# Editing an antibody against a bAvd-like domain

The target is a bacterial bAvd-like domain-containing protein, and the sequence here may be just one of its domains. The site is a lysine-rich surface formed by a loop and the helices on either side.

Target sequence: MEGFKIKQKIYDMILYGSPALTQFPKAEKYVLASDIRKSMYRMFELAVTIEKKYYKKTTLQDLDIELDILRHLIRLAADKKLYLNRKPCLPFKKYEYWARLLDEIGKMIGGYKKAVK

Starting antibody Fv: VH: EVQLVQSGAEVKKPGASVKVSCKASGYTFSFFPYHWVRQAPGQGLEWIGGIDIRRGSPIYRRKFQGRVTMTADTSTSTVYMELSSLRSEDTAVYYCARDLALVFEYWGQGTLVTVSS VL: DVQVTQSPSSLSASVGDRVTITCRSSQSLQSSGYGDILSWYLHKPGKAPQLLIYEADYRESGVPDRFSGSGSGTDFTLTISSLQPEDFATYYCMQMSSSPATFGQGTKVEIK

The predicted pose of the binder on its target:
Amino acid sequence: MEGFKIKQKIYDMILYGSPALTQFPKAEKYVLASDIRKSMYRMFELAVTIEKKYYKKTTLQDLDIELDILRHLIRLAADKKLYLNRKPCLPFKKYEYWARLLDEIGKMIGGYKKAVK
Amino acid sequence: EVQLVQSGAEVKKPGASVKVSCKASGYTFSFFPYHWVRQAPGQGLEWIGGIDIRRGSPIYRRKFQGRVTMTADTSTSTVYMELSSLRSEDTAVYYCARDLALVFEYWGQGTLVTVSS
Amino acid sequence: DVQVTQSPSSLSASVGDRVTITCRSSQSLQSSGYGDILSWYLHKPGKAPQLLIYEADYRESGVPDRFSGSGSGTDFTLTISSLQPEDFATYYCMQMSSSPATFGQGTKVEIK
């Protein structure tokens, strides 16, 4: 079932991203890392909701929006231009892998949206 | 656990071809480009080329153009490097490596190729 | 092609010594937005190379904290703060800010 697969993929993404957030500087843990964690958890909540609802279209769109928000948040954590003479919160290598996980989830959401009316 | 397991040692005559395999396990094979790097006796590491699995579009170092072919088989999670028109200076240990964000995170154990008459 | 040159080509040191290896690039390795694409590898005979440092100064997971990288642009340094017996190896820097990927000549670190 597509909803179960999407939920599982989001869980796997959270398993990857959560350790990376623990490495953020303390000044960022209450702002950017918190926003990223909330976004990941909101995606998981939406995936659980999709699995249980009969009419899924609006919730799938909300999940797609939250995915795009998360893409931008992890980019903010990794863009060296935002950190000038200090390290980004997220190295490019970890950002790249995380972005690939989100792209795969995005393809699954897109495919599922086509299967529901 | 991420693993790259290469095929066994080869002994070849000048003018022959060799095909080395590198089998990936423990992750989504198609997420990553793969590269081949060699080390001739008494020499440093030398990049040969790389392949993007999803596009199947290899890029080769200029000195190997026309003699090297890199391919992948997604059904077996295996990348291949074939080197033709072998010369004695092609004697080396050949490594495959997984690329993430332009860094070689994981390496195969190496395959010794000996070219002798 | 971008050339990277290491120095020294070899060194001898005692356990506990601070060891410094430099890597100089013929062109700036600075990439827009994501740092310098320079990595450091450890290579022992009969073993696969092992990633130590990526993006000039990030330590790979599982690598002891005695290893550190620094530098930007054209000049980069790998430092081993307190050399251990298992650190006997050849060390390579690699750039991949430009294709083709190019390795330094290597630095052989010998334990006295």
């Amino acid at each position: 079932m597509e909803g179960f697969k999407i939920k599982q993929k989001i869980y796997d993404m959270i398993l990857y991203g959560s350790p990376a957030l623990t490495q953020f500087p303390k000044a960022e843990k209450y702002v950017l890392a918190s926003d990223i964690r909330k976004s990941m958890y909101r995606m998981f909540e939406l995936a659980v909701t999709i699995e249980k609802k009969y009419y899924k279209k609006t919730t799938l769109q909300d999940l797609d929006i939250e995915l795009d928000i998360l893409r931008h948040l992890i980019r903010l954590a990794a863009d060296k231009k935002l950190y000038l003479n200090r390290k980004p919160c997220l190295p490019f290598k970890k950002y790249e892998y995380w972005a690939r996980l989100l792209d795969e989830i995005g393809k699954m959401i897109g495919g599922y949206k086509k299967a529901v009316k | 656990e991420v693993q790259l397991v290469q095929s066994g040692a080869e002994v070849k005559k000048p003018g022959a071809s060799v095909k080395v395999s590198c089998k990936a396990s423990g992750y989504t094979f198609s997420f990553f480009p793969y590269h081949w790097v060699r080390q001739a006796p008494g020499q440093g590491l030398e990049w040969i080329g790389g392949i993007d699995i999803r596009r199947g579009s290899p890029i080769y170092r200029r000195k190997f153009q026309g003699r090297v072919t890199m391919t992948a088989d997604t059904s077996t999670s295996t990348v291949y490097m074939e080197l033709s028109s072998l010369r004695s200076e092609d004697t080396a240990v050949y490594y495959c490596a997984r690329d993430l964000a332009l860094v070689f995170e994981y390496w195969g154990q190496g395959t010794l190729v000996t070219v002798s008459s | 092609d971008v050339q990277v040159t290491q120095s020294p080509s070899s060194l001898s040191a005692s356990v506990g010594d601070r060891v410094t290896i430099t890597c100089r690039s013929s062109q700036s390795l600075q990439s827009s937005g994501y740092g310098d694409i320079l990595s450091w590898y450890l290579h022992k005979p009969g073993k696969a190379p092992q990633l130590l440092i990526y993006e000039a100064d990030y330590r790979e997971s599982g690598v002891p904290d005695r290893f550190s990288g620094s530098g930007s642009g054209t000049d980069f340094t790998l430092t081993i703060s307190s050399l251990q017996p298992e650190d006997f190896a050849t060390y390579y820097c690699m750039q991949m800010s430009s294709s083709p990927a190019t390795f330094g000549q290597g630095t052989k670190v010998e334990i006295k």

Every structure and binding outcome here comes from computation, not experiment. Antibody residues are marked HC (heavy chain) or LC (light chain) and numbered sequentially along each chain; unmarked residues are the target's. Each candidate edits the current lead, the best design so far.

## LC E60→V

LC E60, in CDR-L2, forms a salt bridge with target K93. Is there any binding penalty from putting valine here?

Yes, a penalty is predicted, so glutamate stays. The candidate cannot be placed reliably on the target, but losing the charge that pairs with K93 is the likely cost.

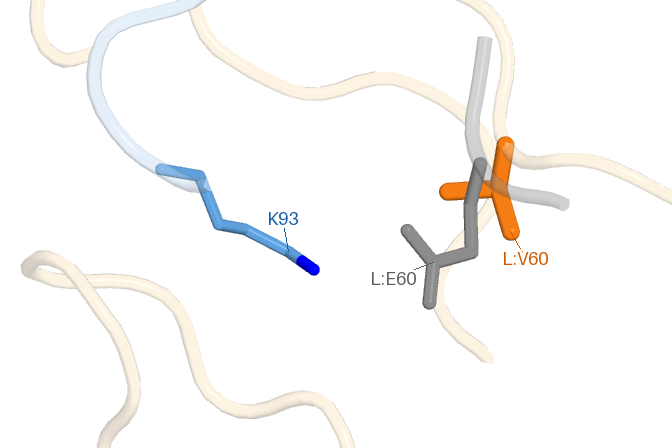
LC E60→V is laid onto the earlier pose beside K93, with the old side chain gray, the new one orange and the target blue. Here and below, any dashes link polar atoms that lie close in one sampled model; the description keeps to bonds found in a majority of the models.

## LC D57→E

LC D57, also in CDR-L2, rests against K87 and hydrogen-bonds to it through its own backbone. Tighter or looser binding with the longer glutamate?

Neither, really, in the prediction, and the current lead stands. Glutamate still touches K87, though the hydrogen bond disappears. Keeping a negative charge beside the lysine may be enough.

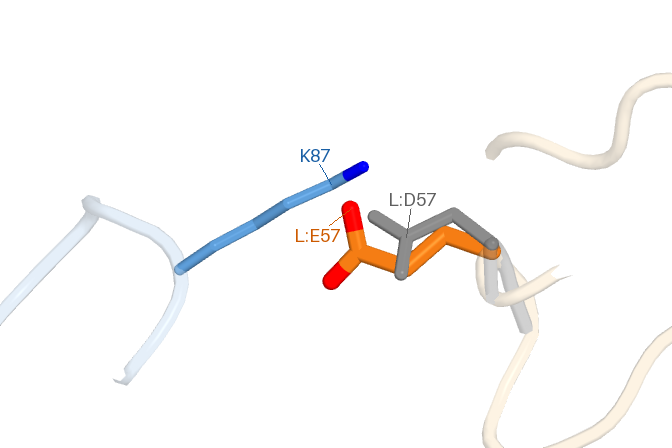
LC D57→E is shown beside target K87.

## LC Q30→Y

LC Q30, in CDR-L1, has no consistent contact with the target. Does tyrosine here make the antibody a weaker binder?

No, a stronger one is predicted, and the edit is carried forward. The tyrosine lies against K80. An aromatic ring suits the long hydrocarbon stem of a lysine, so this added contact probably explains the gain.

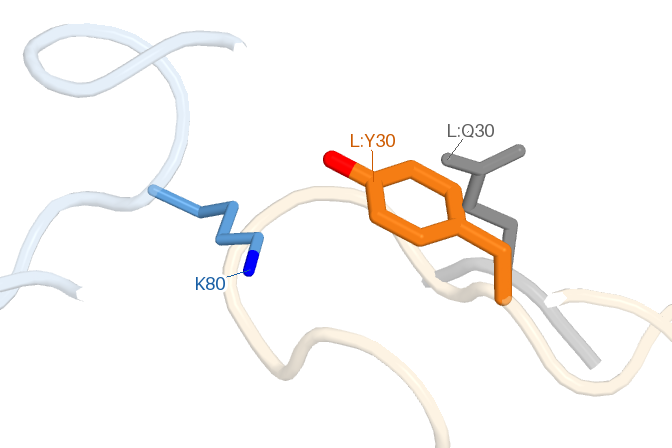
LC Q30→Y is shown beside target K80.

## LC Y58→W

LC Y58, in CDR-L2, touches K87 and P91 and hydrogen-bonds to the backbone of P88. How would tryptophan change the interaction?

It would strengthen it, as modelled, and this candidate becomes the current lead. The hydrogen bond goes, but the larger ring covers K87, P88, L90 and P91. Broader packing on the target's loop seems to outweigh the lost bond.

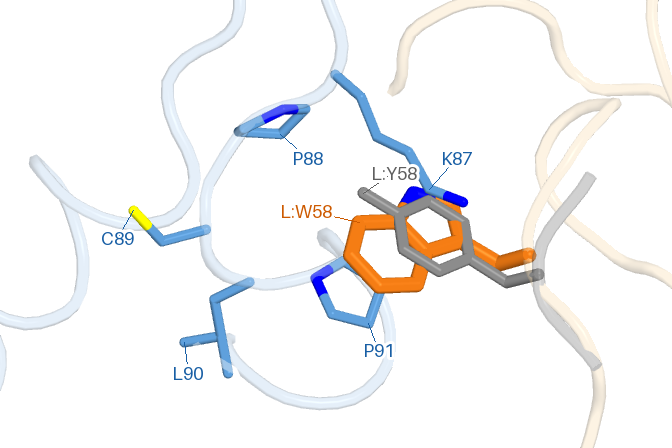
LC Y58→W is shown with target K87, P88, C89, L90 and P91.

## HC L100→W

HC L100, in CDR-H3, nestles against K93, E96 and Y97 on a target helix. Gain, loss or no change from tryptophan?

A predicted loss, so leucine stays. Tryptophan still meets E96 and Y97 but trades packing on K93 for a hydrogen bond to its backbone. Elsewhere, LC Y34 gains packing and a hydrogen bond with E96, while the backbone of HC F31 loses its bond to R100. The bulky ring may shift the interface at a cost the new contacts cannot repay.

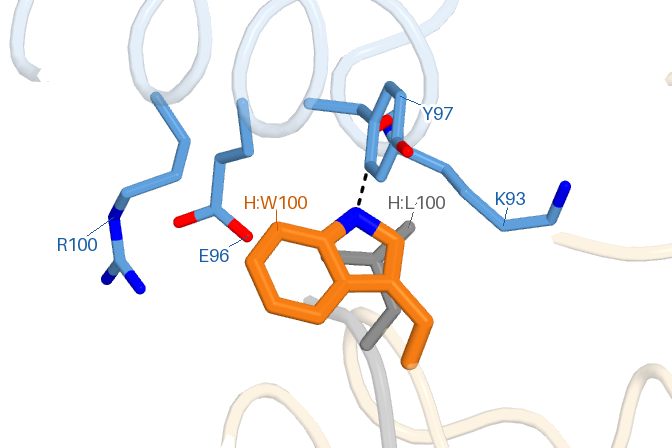
HC L100→W is shown with target K93, E96, Y97 and R100.

## HC V103→T

In the current lead, HC V103 of CDR-H3 leans on K93. Does threonine bring any binding penalty?

None is predicted, and no bonus either, so valine remains. Threonine keeps the K93 contact, probably because it has nearly the same branched shape.

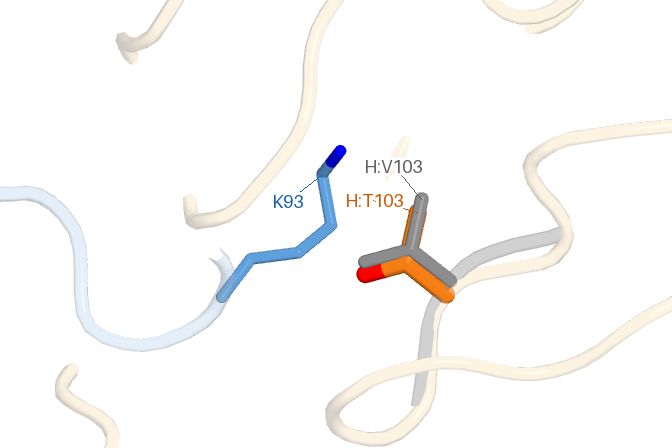
HC V103→T is shown beside target K93.

## HC R54→K

HC R54, in CDR-H2, sits close to another positive charge, target R100. Is binding tighter or looser with lysine?

Computed binding is about the same, and the edit is set aside. Lysine lies near K107 instead, and HC L100 loses touch with E96. One pairing of like charges appears simply to replace another.

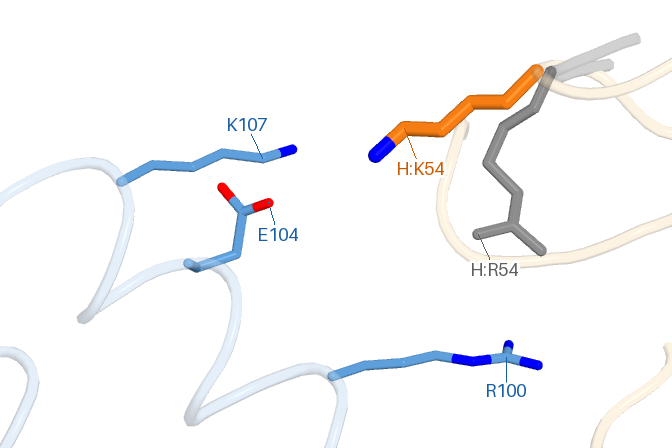
HC R54→K is shown with target R100, E104 and K107.

## LC Y54→R

LC Y54 is a framework residue that presses against P91 and K93. Does arginine here make a weaker binder?

Yes, far weaker by prediction, and tyrosine stays. No dependable pose emerges, so the new contacts are unknown. Removing the ring and adding positive charge near K93 could both hurt.

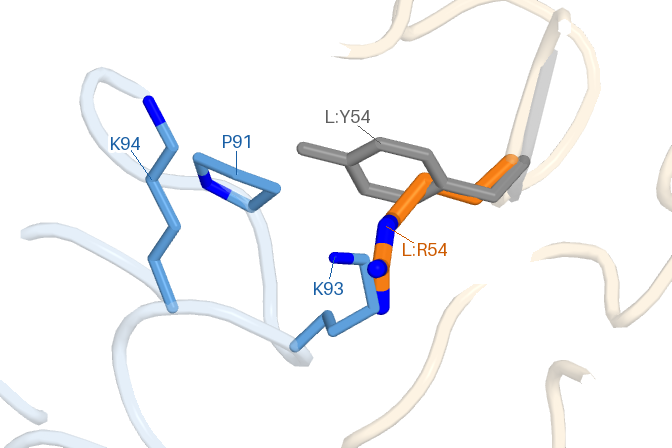
LC Y54→R is laid onto the earlier pose with target P91, K93 and K94.

## LC Y54→D

The same tyrosine on P91 and K93 now becomes a negatively charged aspartate. How would that change the interaction?

It would weaken it greatly, the prediction says, so the current lead is unchanged. Again the pose is uncertain. Since both charges fare badly, the ring's packing probably matters more than matching the lysine's charge.

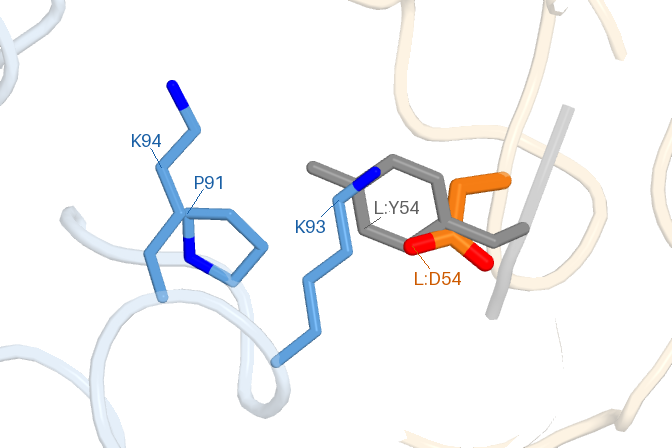
LC Y54→D is shown with target P91, K93 and K94.

## LC Y34→K

LC Y34, in CDR-L1, contacts F92 in the current lead. Gain, loss or no change from lysine?

A predicted gain, and the edit joins the current lead. Lysine also rests on F92, presumably through its hydrocarbon stem. With the same partner before and after, the contacts do not explain the improvement.

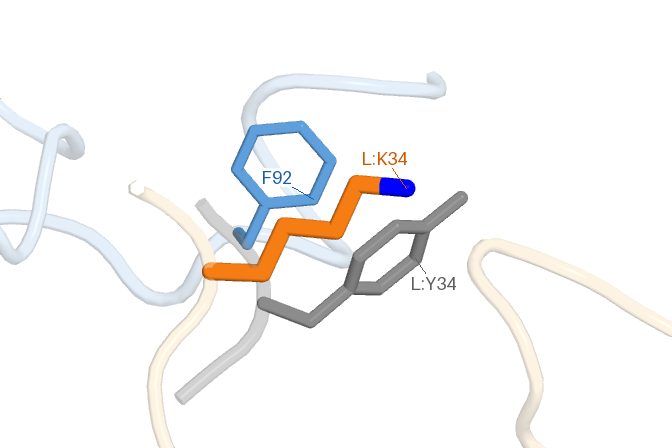
LC Y34→K is shown beside target F92.

## HC F31→Q

HC F31, in CDR-H1, spreads across Y97, R100, L101 and E104. Any binding penalty from glutamine?

Yes, a computed penalty, so phenylalanine is kept. Glutamine hydrogen-bonds to E104 and, through its backbone, to R100, but the packing is gone. The backbone bond between LC G33 and K80 also disappears, as does the contact of LC W58 with P88. Polar bonds seem a poor substitute for a ring on this partly hydrophobic patch.

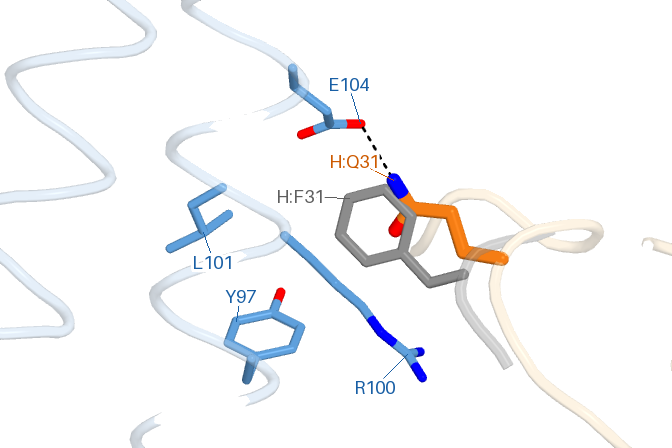
HC F31→Q is shown with target Y97, R100, L101 and E104.

## HC L100→I

HC L100, against K93, E96 and Y97, now becomes its isomer isoleucine. Tighter or looser?

Neither, as far as the prediction can tell, and leucine stays. Isoleucine keeps those partners and adds R100, while HC E105 stops packing against K93. Similar size and hydrophobicity likely make it an even trade.

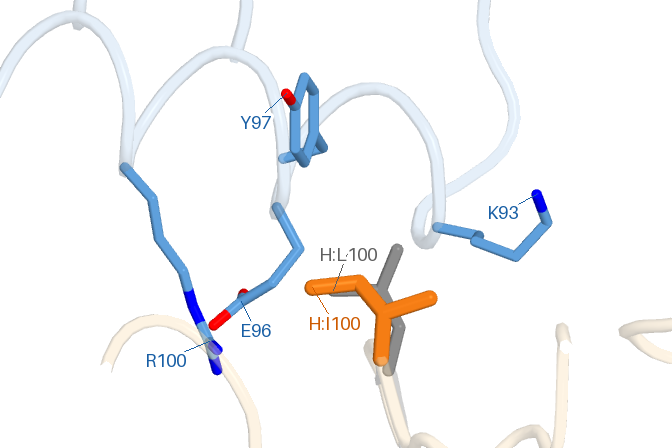
HC L100→I is shown with target K93, E96, Y97 and R100.

## LC Y54→L

Here leucine replaces LC Y54, the framework contact with P91 and K93. Does that make the antibody a weaker binder?

Yes, it is expected to be weaker, and the edit is dropped. Leucine reaches K93 but not P91, and HC V103 loses its K93 contact. The setback is smaller than with arginine or aspartate, suggesting that a hydrophobic side chain does part of the ring's job.

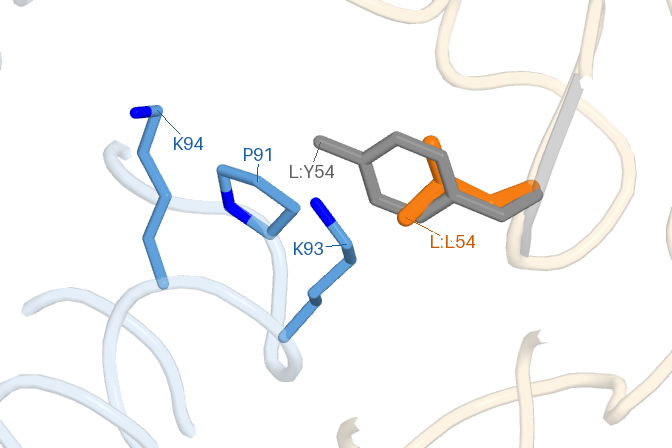
LC Y54→L is shown with target P91, K93 and K94.

## HC F32→D

HC F32, in CDR-H1, sits against Y97. How would aspartate change the interaction?

It would sharply weaken the modelled binding, so phenylalanine remains. Aspartate forms a salt bridge with R100 but leaves Y97. Neighbouring HC F31 stops packing on Y97 and R100, and LC G33 loses its bond to K80. The salt bridge apparently cannot make up for a disrupted aromatic cluster.

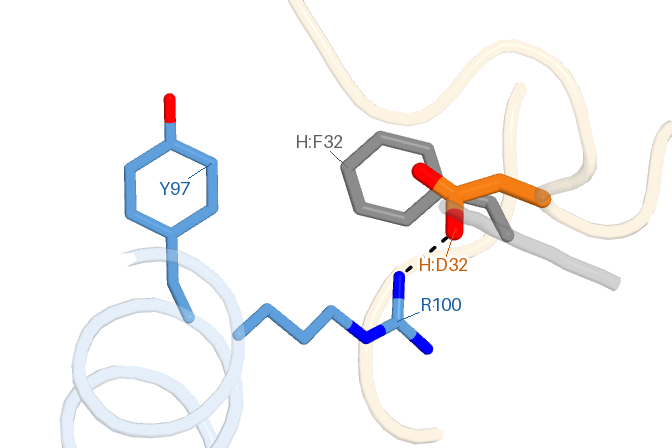
HC F32→D is shown with target Y97 and R100.

## HC L100→E

Glutamate now takes the place of HC L100 among K93, E96 and Y97. Gain, loss or no change?

A large predicted loss, and the current lead holds. Glutamate touches only K93, HC A101 parts from E96, and the bond from LC G33 to K80 breaks. Repulsion from E96 and lost hydrophobic contact with Y97 are plausible causes.

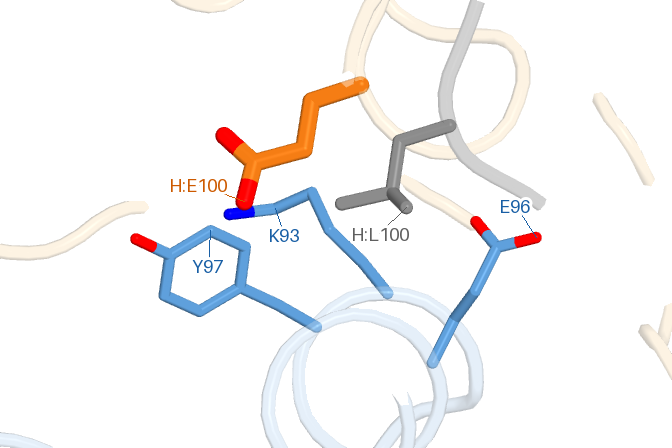
HC L100→E is shown with target K93, E96 and Y97.

## LC D57→N

LC D57 lies against K87 and bonds to it through its own backbone. Is there any binding penalty from neutral asparagine?

Yes, one is predicted, so aspartate stays. Asparagine only grazes K87, and LC G33 loses its bond to K80. Because glutamate is tolerated here and the similarly shaped asparagine is not, negative charge is probably what counts.

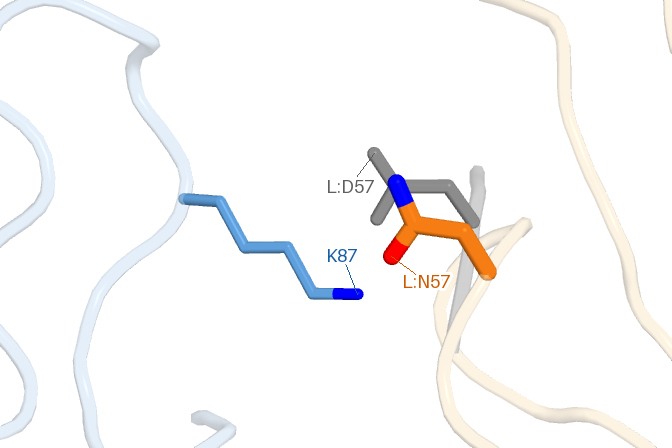
LC D57→N is shown beside target K87.

## The design with LC Q30→Y, LC Y34→K and LC Y58→W

The best design overall carries these three edits. It is predicted to bind far better than the start, with a confidently modelled interface.

Final sequence: VH: EVQLVQSGAEVKKPGASVKVSCKASGYTFSFFPYHWVRQAPGQGLEWIGGIDIRRGSPIYRRKFQGRVTMTADTSTSTVYMELSSLRSEDTAVYYCARDLALVFEYWGQGTLVTVSS VL: DVQVTQSPSSLSASVGDRVTITCRSSQSLYSSGKGDILSWYLHKPGKAPQLLIYEADWRESGVPDRFSGSGSGTDFTLTISSLQPEDFATYYCMQMSSSPATFGQGTKVEIK

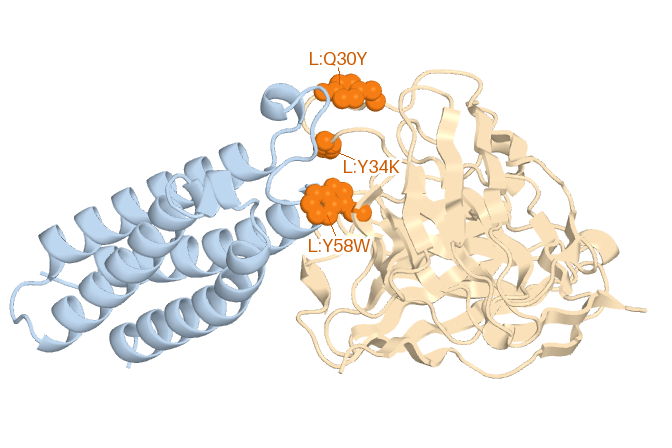
The final complex shows the target in pale blue and the antibody in pale orange, with side chains that differ from the start as orange spheres.

## What this target wants

Along the helix bearing Y97, the predictions favor aromatic rings at HC F31 and HC F32 and a medium-sized hydrophobic residue, leucine or isoleucine, at HC position 100. Around the loop, they favor rings at LC Y30 against K80, LC W58 across K87 to P91, and LC Y54 against P91 and K93. They also prefer lysine to tyrosine at LC position 34, for unclear reasons.

Acidic side chains are favored at LC D57, beside K87, and LC E60, beside K93. HC E105 also pairs with K93, and LC E55 hydrogen-bonds to the backbone of F92 and K93, though no candidate tests either.

The predictions argue against removing the charge of LC D57 or LC E60, crowding HC position 100, or putting polar or charged residues in place of HC F31, HC F32, HC L100 or LC Y54. Even on this lysine-rich site, every acid tried in place of a hydrophobic contact brings a large predicted loss.